# Tuning a minibinder against a single-stranded DNA-binding protein

The target, a single-stranded DNA-binding protein from Actinomycetota (possibly one domain of it): MASASLRQRVNEVRVVGRASAPPERRTLPSGDEVVLFRVVVPRASGRGADTLPVSVGPAPLRGRPGPDQVGRRMLAQAERASAGDQVEVLGELRRRWWSAGTGRASRIEIRATSVTVIDPVDA

The starting minibinder, 64 residues long: SEEVRELLEKGYQAEKRGEDLEDEGMKYPPGSPESRRLFAAAEAYFDKSADYYHEAWKLQDAEQ

The two are predicted to dock like this:
């Protein structure tokens, strides 16, 4: 029998919205660096918008190969966005975990593989 | 315009409050009463923030 997958694995996200604030670089307890921001996406109903957390990190997305150089270029690309810029975010949904009290906590976020400014707000 | 700036400021302040509540909520185990309460409050502020930003940008676009 051919090795064709009986269960296709798809985890792909594309959103277009505006960065609510300048992306922020942080150092995690592990020593890794990430860039964090939120993208605000109007709802299809025309009423209100959703704020979606985005992370860009040196940790590989989907096991992306390569040294810290690739991750650093992605961090720098994301940091080009300014508050109000329209951005396109490509990536996947990931559950980020951390230790909290006597257990672990988690949140869903978009882990970006690409952040592109497509309509900058100019000062 | 002054109205756009006020809306953006309200969006920013609501977003910062949501972030602070989220960070505090992350200190507790998932599903704990503290975590649930703090994340729910954070989500309310993020909703307000998104609405403020959305309205601000709609108004800004209309003022072109």
């Amino acid at each position: 029998m051919a090795s064709a997958s009986l269960r296709q694995r798809v985890n792909e996200v594309r959103v277009v919205g505006r960065a609510s604030a300048p992306p922020e670089r942080r150092t995690l307890p592990s020593g890794d660096e990430v860039v964090l921001f939120r993208v605000v996406v109007p709802r299809a109903s025309g009423r209100g918008a959703d704020t979606l957390p985005v992370s860009v990190g040196p940790a590989p997305l989907r096991g992306r190969p390569g040294p810290d150089q690739v991750g650093r270029r992605m961090l720098a690309q994301a940091e080009r966005a300014s508050a109000g810029d329209q951005v396109e975010v490509l990536g996947e949904l990931r559950r980020r975990w951390w230790s909290a009290g006597t257990g672990r906590a988690s949140r869903i976020e978009i882990r970006a593989t690409s952040v592109t400014v497509i309509d900058p707000v100019d000062a | 315009s002054e109205e756009v700036r006020e809306l953006l400021e309200k969006g920013y302040q609501a977003e910062k409050r949501g972030e602070d509540l989220e960070d505090e909520g992350m200190k507790y185990p998932p599903g704990s009463p503290e975590s649930r309460r703090l994340f729910a409050a954070a989500e309310a502020y993020f909703d307000k923030s998104a609405d403020y930003y959305h309205e601000a940008w709609k108004l800004q676009d209309a003022e072109q």

The site lies mostly on the target's strands and combines arginines (R18, R38, R43, R107) with nonpolar residues (V40, P42, A49, W98) and the loop residue S20. The binder meets it with two helices joined by a loop. Every structure and outcome here is a computed prediction, untested at the bench. Each mutant is made from, and compared with, the best design so far, called the incumbent.

## 1. E15→K + K27→Q

Does E15→K + K27→Q make the binder bind better?

Result: No, it is predicted to bind worse. In the incumbent's first helix, E15 hydrogen-bonds to target S20, while K27 only grazes target A100 and G101. The mutant cannot be placed reliably on the target. Lysine at position 15 may be repelled by nearby target R38, but the replacements' effects cannot be separated. Neither is kept.

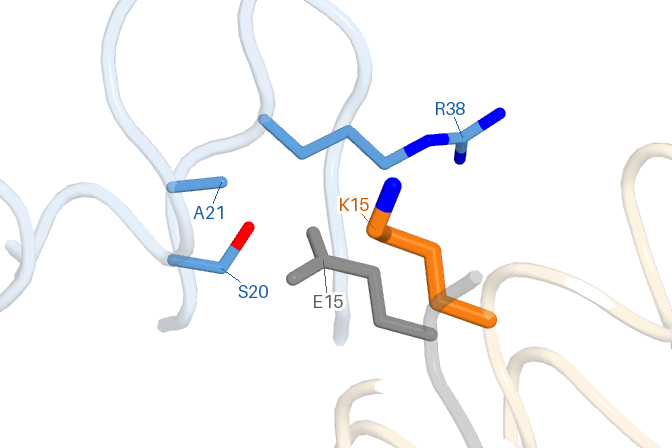
E15→K beside target S20, A21 and R38, with the old side chain gray, the new one orange and target residues blue. Here and below, any dashes link polar atoms that lie close in one sampled model; the text counts only contacts that most of the models share.

## 2. F39→L

Is binding enhanced by F39→L?

Result: No, predicted binding is essentially unaltered. F39, in the binder's second helix, rests against target W98 and R107. The smaller leucine makes no lasting contact, while binder H54 gains a hydrogen bond to the backbone of target G46. Loss and gain may offset each other, and the starting design stays.

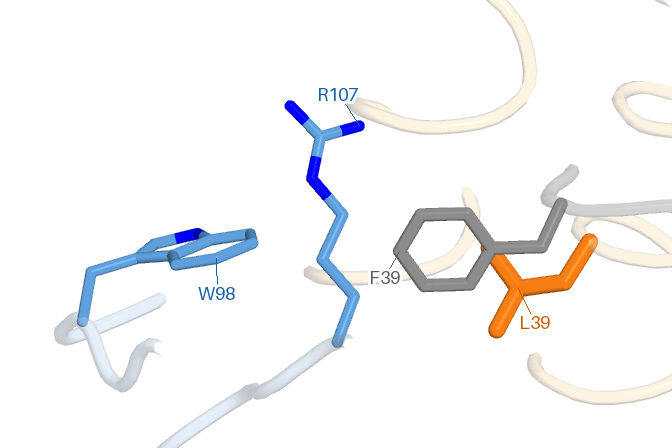
F39→L with target W98 and R107.

## 3. E22→K + Q60→S

After E22→K + Q60→S, does the binder bind more or less avidly?

Result: Less avidly, the prediction suggests. E22, in the binder's first helix, forms salt bridges with target R38 and R107, whereas Q60, late in the second, just brushes target R18. The mutant's placement is uncertain. Putting a positive charge between arginines is the likelier cause, although it is not tested alone. Both replacements are dropped.

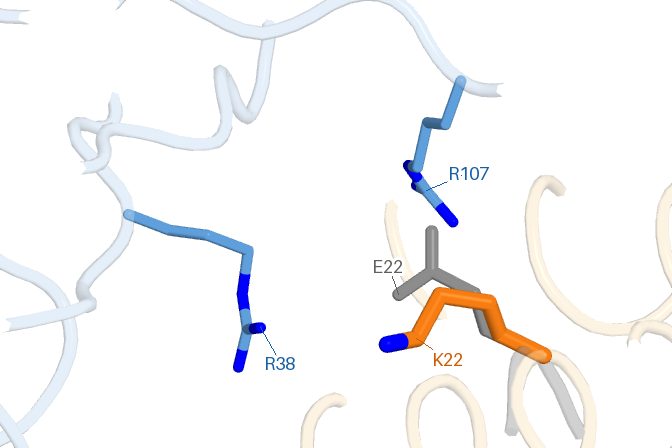
E22→K with target R38 and R107.

## 4. Y28→E + D47→N

Is Y28→E + D47→N likely to hurt the interaction?

Result: No, the modelled interaction probably stays the same. Binder Y28, in the loop, skims target A100, and binder D47, in the second helix, pairs with target R43. Neutral asparagine cannot preserve that salt bridge, and without a dependable structure for the mutant, the lack of a penalty is unexplained. The incumbent stands.

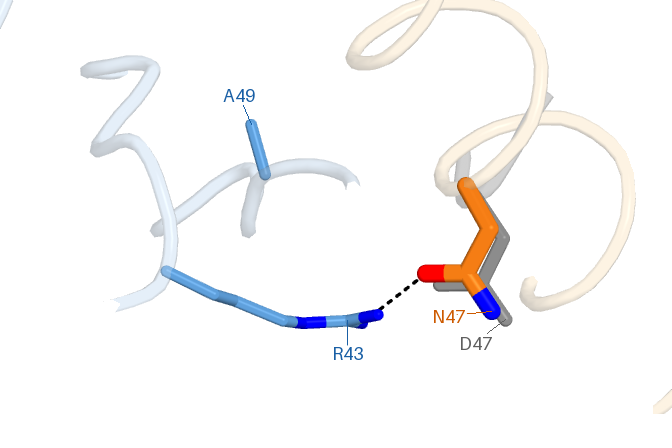
D47→N with target R43 and A49.

## 5. P30→Q + W57→Q

With P30→Q + W57→Q swapped in, does the binder hold on any differently?

Result: Yes, it is predicted to hold on less well. In the incumbent, loop residue P30 lies against target G103, R104 and A105, and W57 in the second helix covers target R18, V40 and G84. No reliable arrangement emerges for the mutant. Flexible, polar glutamine plausibly substitutes poorly for a rigid proline or a broad aromatic ring, but either or both could be responsible. Neither replacement is retained.

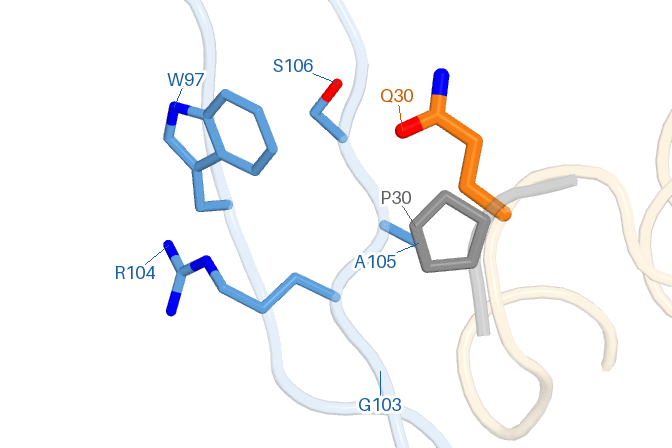
P30→Q with target W97, G103, R104, A105 and S106.

## 6. E43→D

Compared with the incumbent, does E43→D improve binding?

Result: Yes, computed binding improves. Binder position 43, in the second helix, forms a salt bridge with target R107 both before and after. Aspartate carries the same charge on a side chain one carbon shorter, so it may fit the gap better or give up less freedom on pairing. This mutant becomes the incumbent.

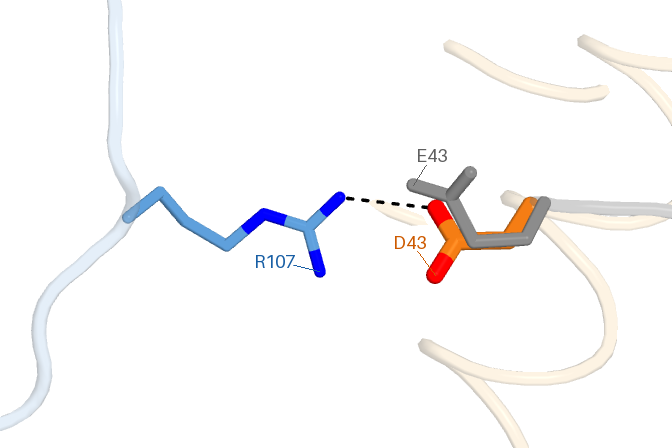
E43→D with target R107.

## 7. Y12→K + D51→N

Does Y12→K + D51→N make the binder bind better?

Result: Yes, predicted binding goes up. Binder position 12, in the first helix, has no persistent target contact with either side chain. In the second helix, the incumbent's D51 only grazes target G48 and A49, whereas N51 hydrogen-bonds to the backbone of A49. Asparagine's amide can donate a hydrogen bond, which charged aspartate cannot. That may explain the gain, though Y12→K could contribute indirectly. Both are carried forward.

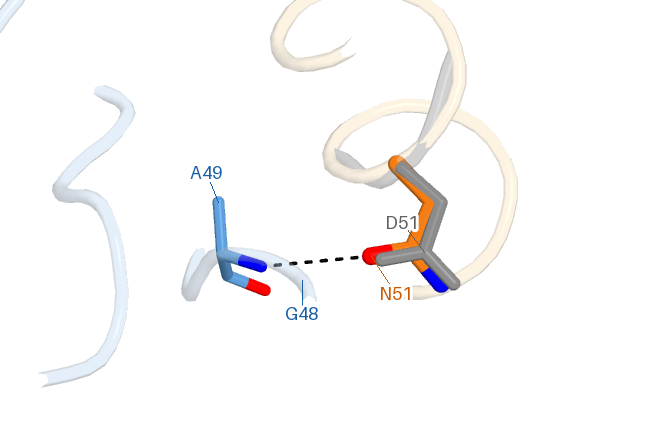
D51→N with target G48 and A49.

## 8. F46→L

Is binding enhanced by F46→L?

Result: No, it is essentially unaltered in the model. F46, in the binder's second helix, leans on target R38 and has a backbone hydrogen bond with target T51. Leucine keeps the packing but loses the bond, suggesting that nonpolar bulk can serve here without an aromatic ring. The incumbent keeps F46.

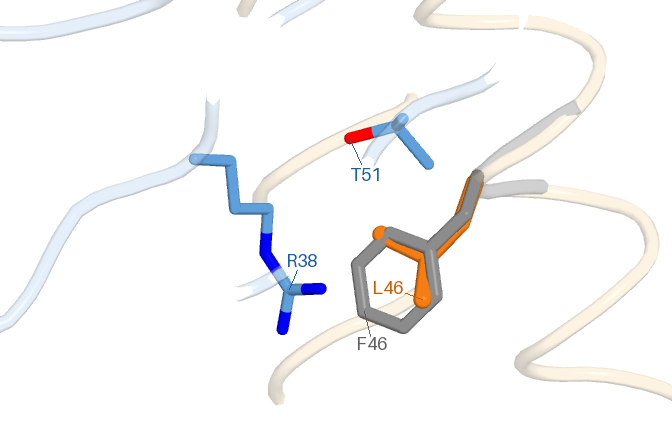
F46→L with target R38 and T51.

## 9. Y28→A

After Y28→A, does the binder bind more or less avidly?

Result: More avidly, according to the prediction. At this position in the binder's loop, tyrosine and alanine alike make only glancing contact with target A100, so the contacts do not explain the gain. Removing a bulky ring might let the loop settle more favorably. A28 joins the incumbent.

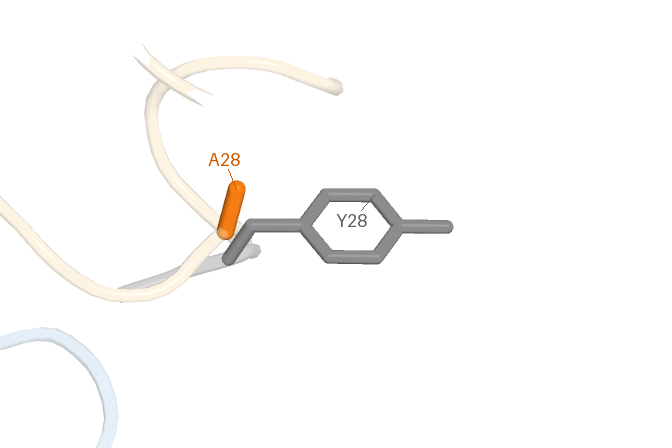
Y28→A, with no target residue close enough to be drawn.

## 10. A44→S

Is A44→S likely to hurt the interaction?

Result: No, the interaction is expected to stay about the same. Neither alanine nor serine at this position in the binder's second helix engages the target consistently, so the added hydroxyl presumably has no partner there. A44 stays.

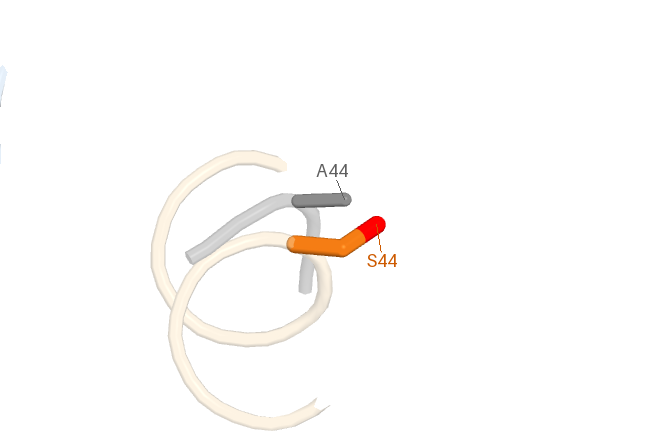
A44→S, with no target residue near enough to show.

## 11. F39→L + A56→G

With F39→L + A56→G swapped in, does the binder hold on any differently?

Result: Yes, it is predicted to hold on better. Both positions are in the binder's second helix. F39 contacts target W98 and R107, while L39 keeps only W98, and position 56 has no stable target contact before or after. Binder Y53 also gains a hydrogen bond to the backbone of target S20.

F39→L alone is neutral in mutant 2, so the gain may come from G56, from the combination, or from leucine suiting the updated incumbent. Glycine usually loosens a helix and might let Y53 shift. Both replacements are carried forward.

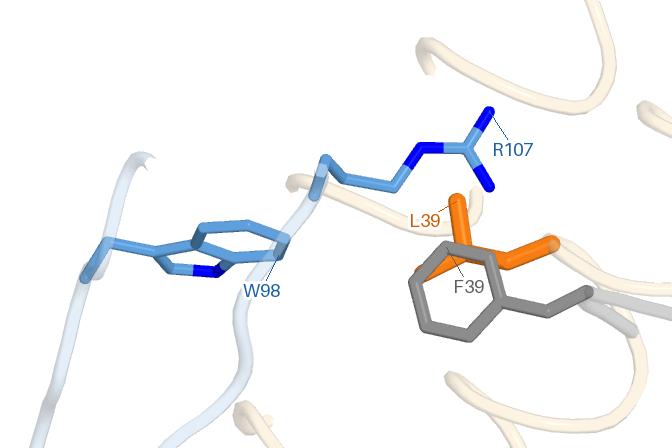
F39→L beside target W98 and R107.

## 12. A50→E

Compared with the incumbent, does A50→E improve binding?

Result: No, computed binding declines sharply. Binder A50, in the second helix, tucks its methyl group against target A49. The mutant has no trustworthy placement, but glutamate probably crowds this close fit and brings a negative charge near target D50. A50 is retained.

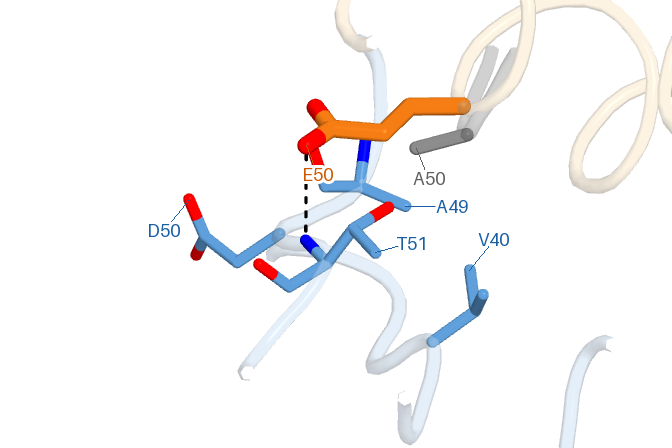
A50→E with target V40, A49, D50 and T51.

## 13. E15→N

Does E15→N make the binder bind better?

Result: No, it is predicted to bind worse. In this incumbent, E15 hydrogen-bonds to target S20 and lies against target R38, forming a salt bridge with it. The shorter, neutral asparagine scarcely reaches target S20, A21 and R38. Binder E19 also loses its packing against R38, and binder F46 its backbone hydrogen bond with target T51.

New contacts, from binder E22 to target R38 and from binder A50 to target V40, apparently do not compensate. Together with mutant 1, this suggests that position 15 needs negative charge with enough reach. E15 stays.

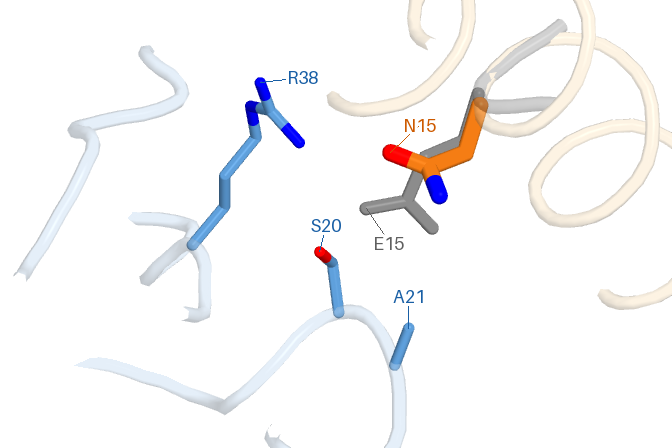
E15→N with target S20, A21 and R38.

## 14. Y53→L

Is binding enhanced by Y53→L?

Result: No, modelled binding is essentially unaltered. Leucine at this second-helix position still sits against target S20 but loses tyrosine's hydrogen bond to its backbone. Binder E15 and E19 stop packing against target R38, while binder E22 gains a salt bridge to it, perhaps balancing the losses. Y53 is kept.

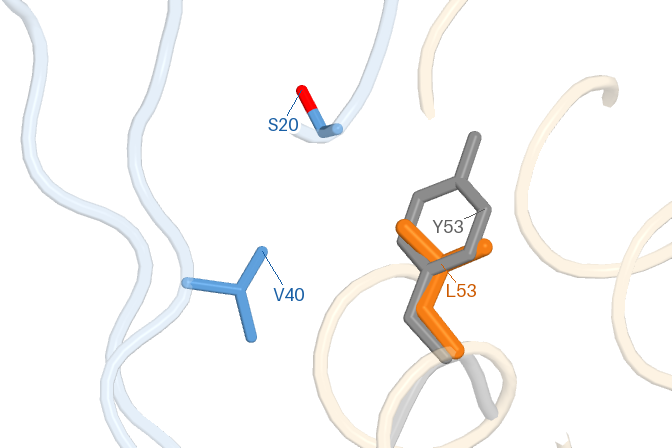
Y53→L with target S20 and V40.

## 15. M26→K + N51→H

After M26→K + N51→H, does the binder bind more or less avidly?

Result: Apparently neither, as predicted binding looks unchanged. In the binder's first helix, K26 lies against target W98 as methionine does, but brings its positive charge close to target R96. Binder H51 loses asparagine's hydrogen bond to the backbone of target A49. The contacts do not explain why these drawbacks are tolerated, which cautions against crediting N51 alone for mutant 7. Neither replacement is adopted.

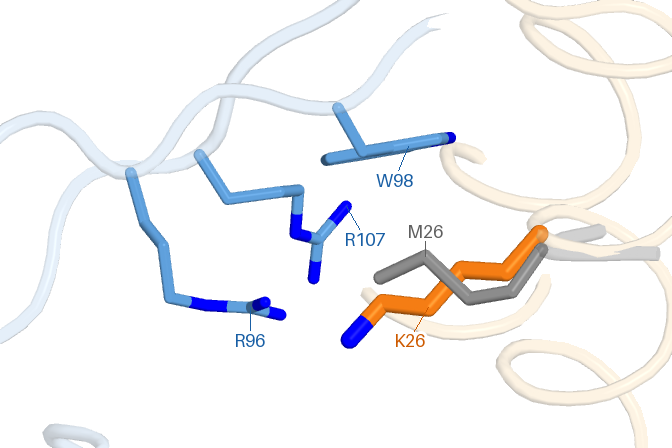
M26→K with target R96, W98 and R107.

## 16. M26→I + Y53→L

Is M26→I + Y53→L likely to hurt the interaction?

Result: No, the computed interaction probably stays the same. Binder I26 preserves methionine's contact with target W98, and binder L53 again touches target S20 without the hydrogen bond. At target R38, binder E22 gains a salt bridge and binder E15 loses its packing. Both replaced positions seem to accept other nonpolar side chains. The incumbent stands.

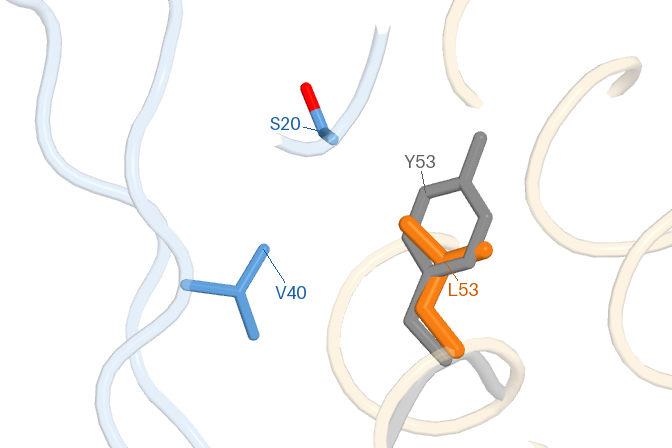
Y53→L beside target S20 and V40.

## The best design

The final incumbent is mutant 11: SEEVRELLEKGKQAEKRGEDLEDEGMKAPPGSPESRRLLAAADAYFDKSANYYHEGWKLQDAEQ

It carries Y12→K + Y28→A + F39→L + E43→D + D51→N + A56→G. It is predicted to bind far better than the starting design, and its interface is modelled with confidence.

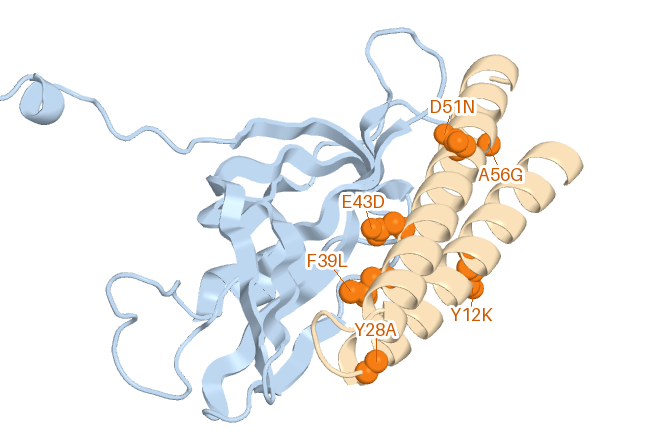
The whole final complex, with the target pale blue, the binder pale orange and side chains that differ from the start as orange spheres.

## What this target wants from a binder

The predictions favor acidic side chains facing the target's arginines: binder E15 and E19 at R38, E22 and D43 at R107, D47 at R43, and D61 at R18. Glutamate fares best of those tried at position 15, while the shorter aspartate is preferred at 43. The charge at 47 may be dispensable, and E19 and D61 are never varied.

Close packing supplies much of the rest. Binder M26, P30 and L39 gather around target W98, binder F46 meets target R38 and T51, binder A50 and H54 lie against target A49, and binder W57 covers target R18, V40 and G84. Binder positions 26, 39, 46 and 53 tolerate other side chains with substantial nonpolar surface, and alanine is favored over tyrosine at 28. Binder N51 and Y53 add hydrogen bonds to the target's backbone, though neither bond appears essential.

Above all, the predictions argue for keeping binder position 50 small and uncharged, since glutamate there is costly despite the arginine-rich site. They also disfavor removing the acid at 15 and, on the evidence of paired replacements only, putting lysine at 15 or 22 or exchanging both P30 and W57 for glutamine.